Engineer: Which surface of the target does the binder cover?

Analyst: The target is an ACT domain-containing protein from Verrucomicrobiota. The binder, a nanobody, lies across its C-terminal tail, the neighbouring strands and the side of a helix, where charged and nonpolar side chains mix.

Engineer: Here is the target: MKLISIVTESRDGVTAEIAALLGENDINIESLDAEEANGTDVVTLSVDHYNRALQVLRDGGWNAVSEDAMLVRVRDEPGALARVAKRFLDAGVTVHSIRIVQRGGNWGVIAVSADPIEDARALVKDNLLTE

And the starting nanobody: QVKLQQSGGGLVQPGGSLRLSCAASESIEGATRVGWYRQAPGNQRELVATINFSGRLYYADSVKGRFTISRDNAKNTVYLQMNNLEPGDTAVYYCNLGDDLGSASDDDYWGQGTQVTVSS

Structure prediction before any mutation:
């Protein structure tokens, strides 16, 4: 069962809004977990229509992240993404995409798709938002 | 420059307990990683326990169930409670504040080291 992660600033009602949007589009939520870290909510859910749910969430303005990407906290400063990309490159990890999903204060959250994913996760393990 | 000042440690018999402290000169709230490493004579420094920015805990297999890492953000202090100590826990223990991912600076900060000796 594939998971979708939604990254957003912490606020009340996030899970209710997400559930309402999916329900309005006839998508059943099979599981839902919500965690907060440093002012960021990460909602992780499984659904009966994975690709359609991703599209519905993104069309609704949510930063929906597929299961095969990892969420990583990084410094929000000039050159930070280049330094992160170089760290993967130097370790022989192929990065398929890096996408900024949130900025706030001195930190940002990026979604990284990389191969081998196990090696990529190890390189940034202290900065992972989820296990 | 963050300075880490360690205290605690010493000589203890097997089965005994010690608590290590590490006081930081600046706030440790939101720090990417705070933790404890140790190095026995003739060995490489090894990771013992960490807390990351999200509160996630890690313990080396050799210390699980016996050691507890904690922090007090108000005092800028990280602790290692070591229970049921064994001779294999004998080492110099170092506290560590890890660097931030994507920062132009790669500098970790280390405490001065605290000797722990477990012998009968």

How should I read your answers?

Analyst: All structures, and all verdicts on whether an edit helps binding, come from computation rather than measurement. Numbering is sequential along each chain, with no antibody scheme. At the start, binder Arg33 and Arg56 form salt bridges with target Asp126 and Glu131, while binder Leu101 sits against target Val74, Val84 and Val124.

Engineer: The first step is G30S/S54M/D99P, one edit in each CDR. What happens?

Analyst: It is predicted to bind better and becomes the current lead. Binder Ser54 only grazed the target, whereas Met54 reaches target Glu35, Ala37 and Leu129. Ser30 keeps the backbone hydrogen bond to target Arg73, and position 99 has no steady contact either way. The longer, nonpolar methionine plausibly fills unused space, though the edits are not tested separately.

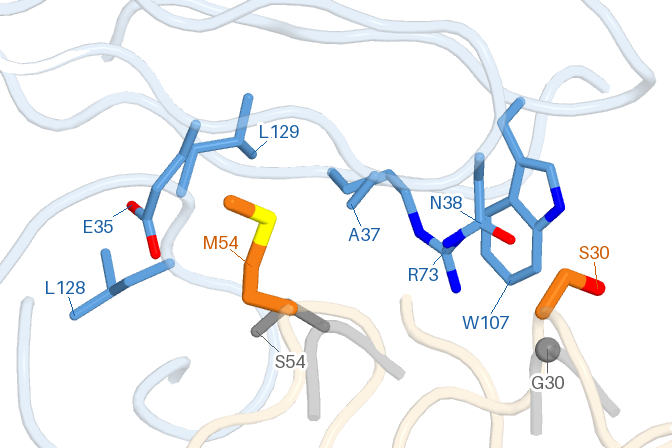
S54M and G30S near target Glu35, Ala37, Arg73 and Leu129, with old side chains gray, new ones orange and target residues blue. Dashes in these pictures mark polar contacts in a single prediction; some don't hold up in repeat predictions, and the text doesn't count them.

Engineer: What about A31F/T32N in CDR1 with G98P in CDR3?

Analyst: Predicted affinity rises, so these edits join the lead. Binder Thr32 simply rested on target Asp126. Asn32 hydrogen-bonds to target Arg73 and the backbone of Asp126 and Leu128, and lies against Asn127. An amide can both donate and accept hydrogen bonds, which should suit exposed backbone. Pro98 adds contact with target Asp126, while Phe31, like the alanine before it, hardly meets the target.

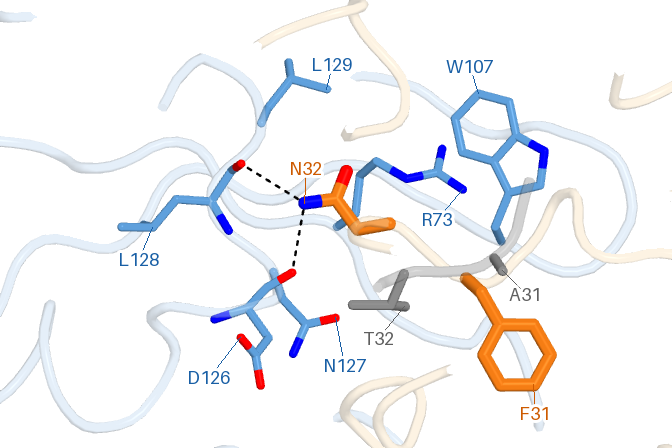
T32N and A31F beside target Arg73, Asp126, Asn127 and Leu128.

Engineer: How does E29F/S30N/G102N compare?

Analyst: Computed binding goes down. Binder Phe29 keeps the glutamate's contacts and adds target Asn38, and Asn30 settles against target Arg75. In CDR3, Asn102 trades glycine's backbone hydrogen bond to target Arg83 for contacts with Arg75 and Ala80, while neighbouring Leu101 loses target Val74. A side chain at 102 may disturb how the loop sits.

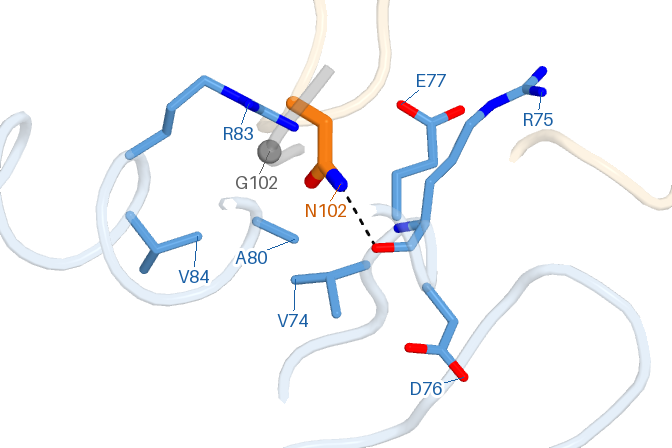
G102N among target Arg75, Ala80 and Arg83.

Engineer: And N32S/M54N/D100E?

Analyst: That variant is predicted to bind worse. Binder Ser32 swaps asparagine's network for a hydrogen bond to target Asn127. Asn54 bonds to the backbone of target Leu128 but gives up methionine's broad contact, which by now includes target Thr40 and Val42. Glu100 touches target Arg75 without aspartate's salt bridge. Any of these losses could contribute.

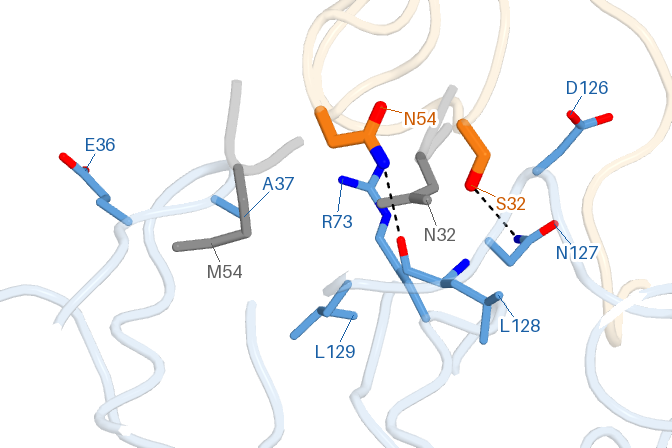
M54N and N32S near target Ala37, Arg73, Asn127 and Leu128.

Engineer: What does M54D/R56K do in CDR2?

Analyst: Predicted affinity falls sharply. Binder Asp54 loses methionine's packing and would put a negative charge near target Glu35. In the lead, binder Arg56 forms a salt bridge with that glutamate, bonds to the backbone of target Thr130 and leans on Glu131; Lys56 merely brushes Glu131. Lysine keeps the charge, but it may lack the reach and hydrogen-bonding capacity of arginine.

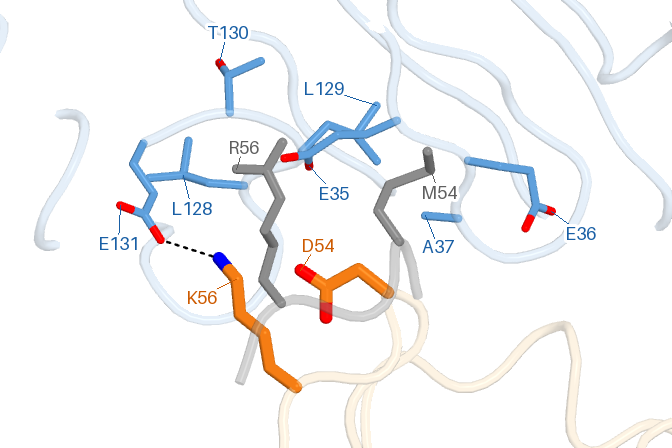
M54D and R56K near target Glu35, Ala37, Thr130 and Glu131.

Engineer: Next is F53S in CDR2 with S103D/A104K in CDR3.

Analyst: It is predicted to diminish binding greatly. The lead's Phe53 lies against target Asn38, Arg73 and Trp107. Ser53 hydrogen-bonds to the first two but loses that packing. Binder positions 103 and 104, previously marginal, gain a salt bridge to target Arg75 and contact with Arg83, respectively. These gains apparently cannot offset the costs, which probably include the missing ring.

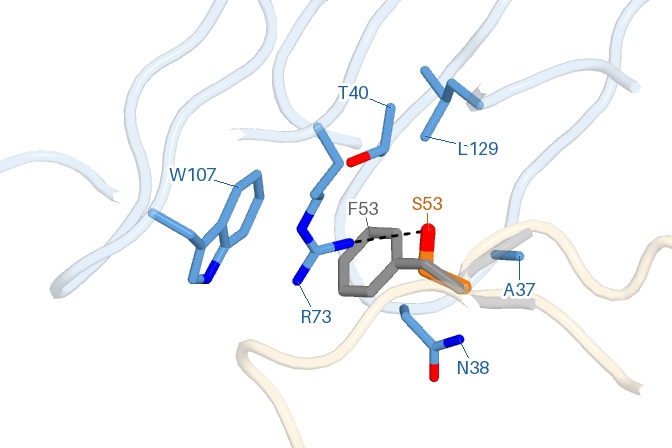
F53S beside target Asn38, Arg73 and Trp107.

Engineer: What comes of F53E/M54W/R56Y?

Analyst: The design is predicted to bind far worse. No reliable docked arrangement emerges, so there are no new contacts to read. In the binder's CDR2, a charge replaces the ring on target Trp107, a bulky indole replaces flexible methionine, and the partner of target Glu35 loses its charge. Which matters most is unknown.

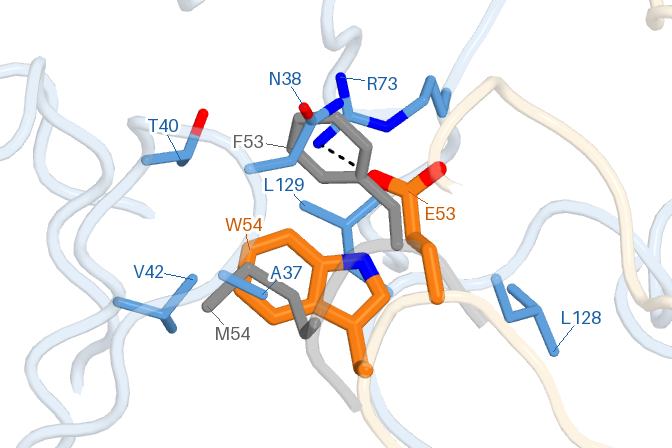
M54W and F53E near target Ala37, Asn38, Val42 and Arg73.

Engineer: And F53Y/P98L/G102L?

Analyst: Computed binding goes down steeply, and the binder's placement is again uncertain. The edits add a hydroxyl to binder Phe53, remove the rigid proline against target Asp126 and put bulk where glycine bonded to target Arg83. A reshaped CDR3 is conceivable, but there are no dependable contacts to confirm it.

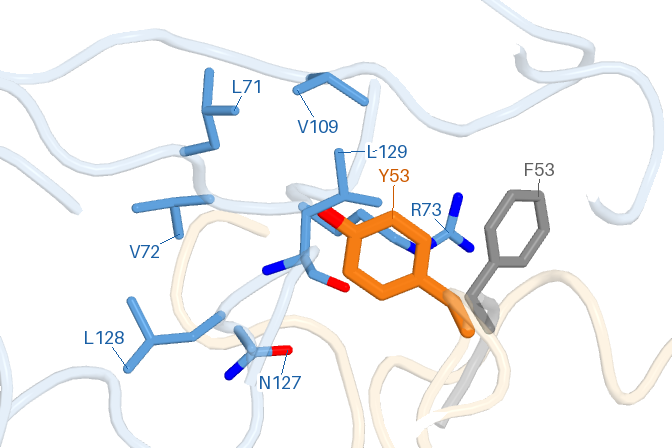
F53Y, laid onto the earlier design's pose, near target Arg73, Asn127 and Leu129.

Engineer: How does F53L/D100G fare?

Analyst: Predicted affinity falls a long way. Binder Leu53 keeps target Asn38 and Arg73 but loses Trp107, as does binder Glu29. Gly100 gives up the salt bridge to target Arg75. Leucine is nonpolar but lacks a flat aromatic face, which may matter here, although this step alone cannot apportion the loss.

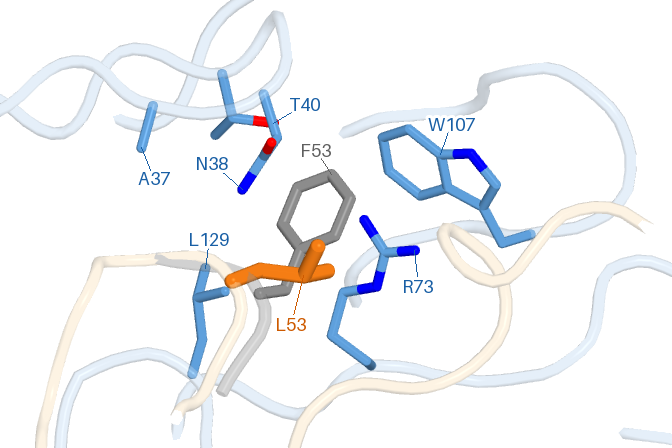
F53L beside target Asn38, Arg73 and Trp107.

Engineer: What about N52Y/R56H/A104Y?

Analyst: This one is predicted to bind much worse. Binder Asn52 hydrogen-bonded to the backbone of target Leu128 and Leu129, whereas Tyr52 only skims Glu131. The shorter, mostly neutral His56 reduces the salt bridge with target Glu35 to a hydrogen bond and lets go of the tail. Tyr104 gains target Arg83, but that seems poor compensation for CDR2's looser grip.

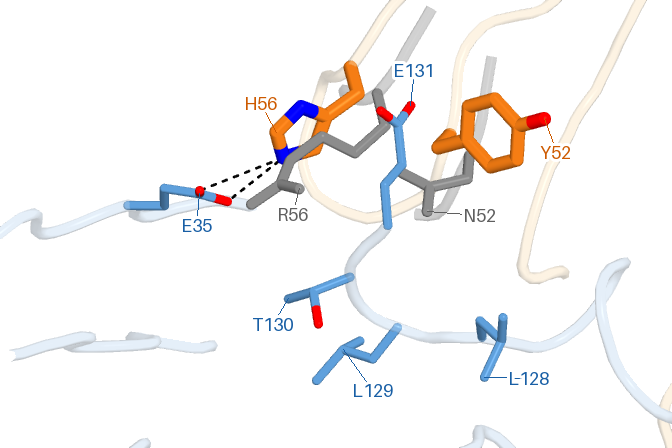
R56H and N52Y near target Glu35, Leu128, Leu129 and Glu131.

Engineer: Now E29G/F53Y/G102Q.

Analyst: It is predicted to diminish binding heavily. Binder Gly29 and Tyr53 keep their backbone hydrogen bonds, but both lose target Trp107. Gln102 reaches target Arg75, Ala80 and Arg83, while binder Leu101 loses target Val74 and its backbone pairing with Arg75. The echo of G102N suggests that side chains here unseat the leucine.

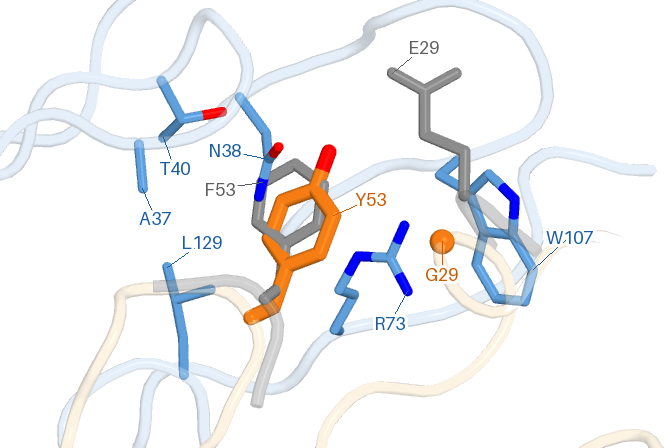
F53Y and E29G near target Asn38, Arg73 and Trp107.

Engineer: What is the result of E29D/D100G?

Analyst: Computed binding goes up, and this becomes the current lead. The contacts do not explain why. Binder Asp29 keeps the backbone bond to target Arg73 but loses Trp107, Gly100 drops the salt bridge to target Arg75, and binder Asn32 loses its hydrogen bond to Arg73. Since D100G is tolerated here, F53L looks the likelier cause of the earlier F53L/D100G drop.

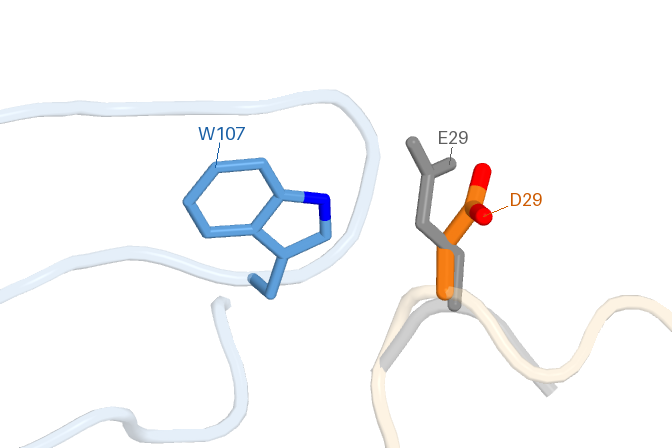
E29D beside target Trp107.

Engineer: From that lead, what does N32Y/L101Y/S103I do?

Analyst: Predicted affinity falls drastically, with no trustworthy pose to inspect. In the lead, binder Asn32 bonds to the target's tail, Leu101 nestles among target valines, and the backbone of Ser103 bonds to target Arg83. Tyrosines may be too large for the first two sites, but that is an inference.

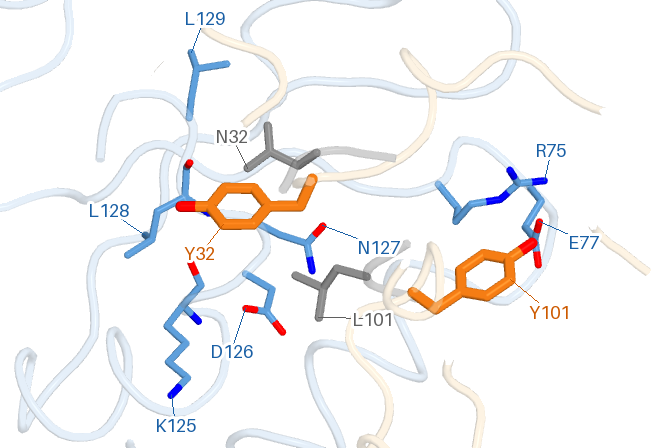
L101Y and N32Y, laid onto the earlier design's pose, near target Arg75, Asp126 and Asn127.

Engineer: And N32D/G100L/A104P?

Analyst: It is predicted to bind worse. Binder Leu100 covers target Arg73, Val74, Arg75 and Trp107, far more than glycine did, and Pro104 gains target Arg83. However, Asp32 retains only contact with target Asn127, losing the bonds to the tail's backbone. Aspartate has no side-chain donor and sits near acidic target Asp126, which could outweigh the added packing.

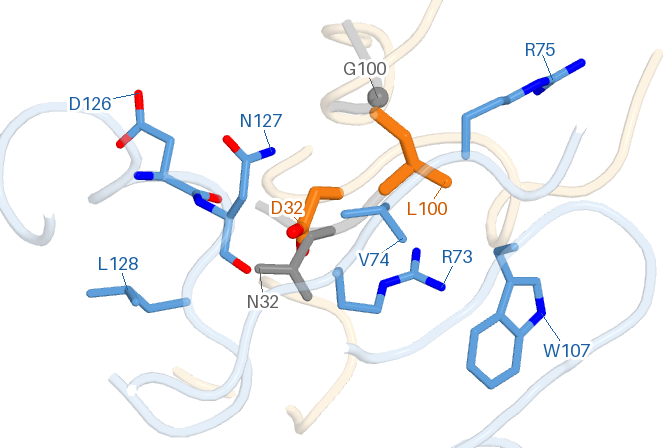
N32D and G100L near target Arg73, Arg75, Trp107 and Asp126.

Engineer: How does S30D/G100V turn out?

Analyst: Predicted binding is essentially unchanged, so the lead stays. Binder Asp30 turns serine's hydrogen bond with target Arg75 into a salt bridge and adds a bond to Asn106. Val100 also rests on Arg75, which glycine scarcely reached. Such contacts may only repay the cost of displacing water.

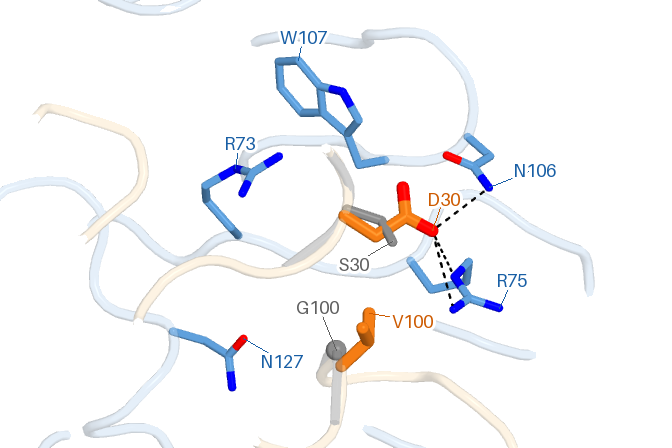
S30D and G100V near target Arg75, Asn106 and Trp107.

Engineer: What about N52T/M54N?

Analyst: Computed binding goes down markedly. Binder Thr52 loses the bonds to the backbone of target Leu128 and Leu129. Asn54 takes them over, but of methionine's packing it keeps only target Ala37. Binder Asn32 also loses its bonds to the tail's backbone. Moving the amide along the loop apparently cannot replace the original arrangement.

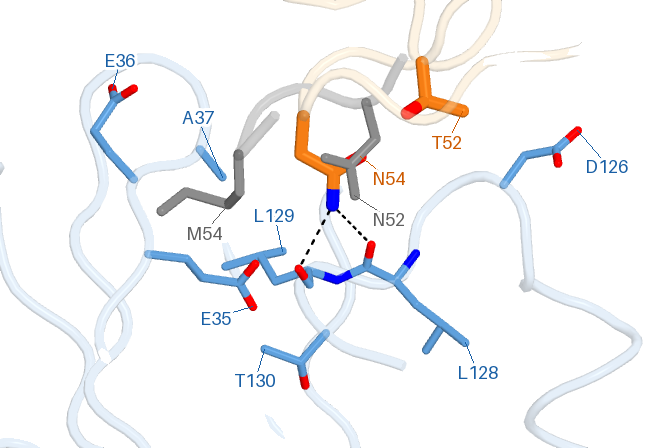
M54N and N52T near target Glu35, Ala37, Leu128 and Leu129.

Engineer: And S30Y/F53Q?

Analyst: The pair is predicted to diminish binding. Binder Tyr30 keeps serine's hydrogen bond to target Arg75 and spreads onto Asn106 and Trp107. Gln53 adds a hydrogen bond to target Asn38 and still touches Arg73, but leaves Trp107. Covering that tryptophan from CDR1 does not seem to substitute for Phe53.

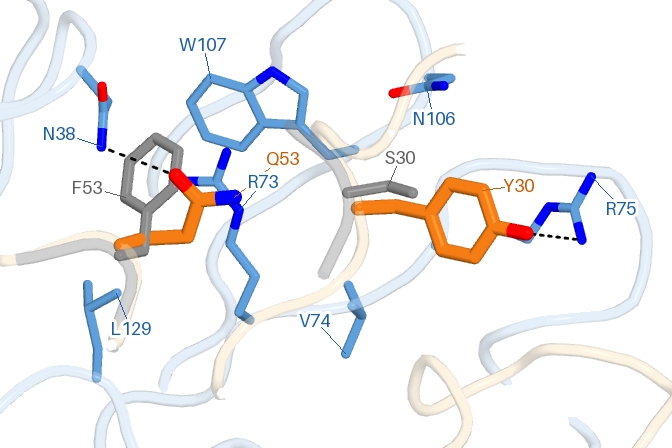
F53Q and S30Y near target Asn38, Arg73, Arg75 and Trp107.

Engineer: Which design is best overall?

Analyst: The one combining G30S/S54M/D99P, A31F/T32N/G98P and E29D/D100G. It is predicted to bind far better than the start, and its modelled interface is confident.

Its sequence is: QVKLQQSGGGLVQPGGSLRLSCAASESIDSFNRVGWYRQAPGNQRELVATINFMGRLYYADSVKGRFTISRDNAKNTVYLQMNNLEPGDTAVYYCNLPPGLGSASDDDYWGQGTQVTVSS

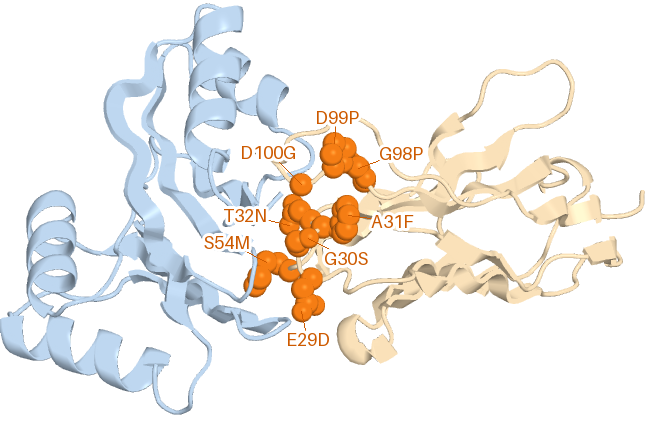
The whole final complex, with the target pale blue, the binder pale orange and side chains that differ from the start as orange spheres.

Engineer: So what does this target want from a binder?

Analyst: The predictions favor short amides at binder positions 32 and 52, bonding to the backbone of the target's tail. They favor phenylalanine at 53 against target Arg73 and Trp107, a long, flexible nonpolar chain at 54 across target Ala37, Val42 and Leu129, and arginine at 56 for target Glu35. Binder Arg33 and Pro98 hold target Asp126, and Leu101 fills the valine patch, with glycine beside it at 102. Because edits came in groups, each individual preference is an inference.

They argue against short polar residues at 54, side chains at 102, and even conservative-looking replacements at 32, 52, 53 or 56. Binder positions 30 and 100 look more tolerant, but extra contacts there or at 103 and 104 bring no predicted gain in these combinations and are a poor trade for the central ones.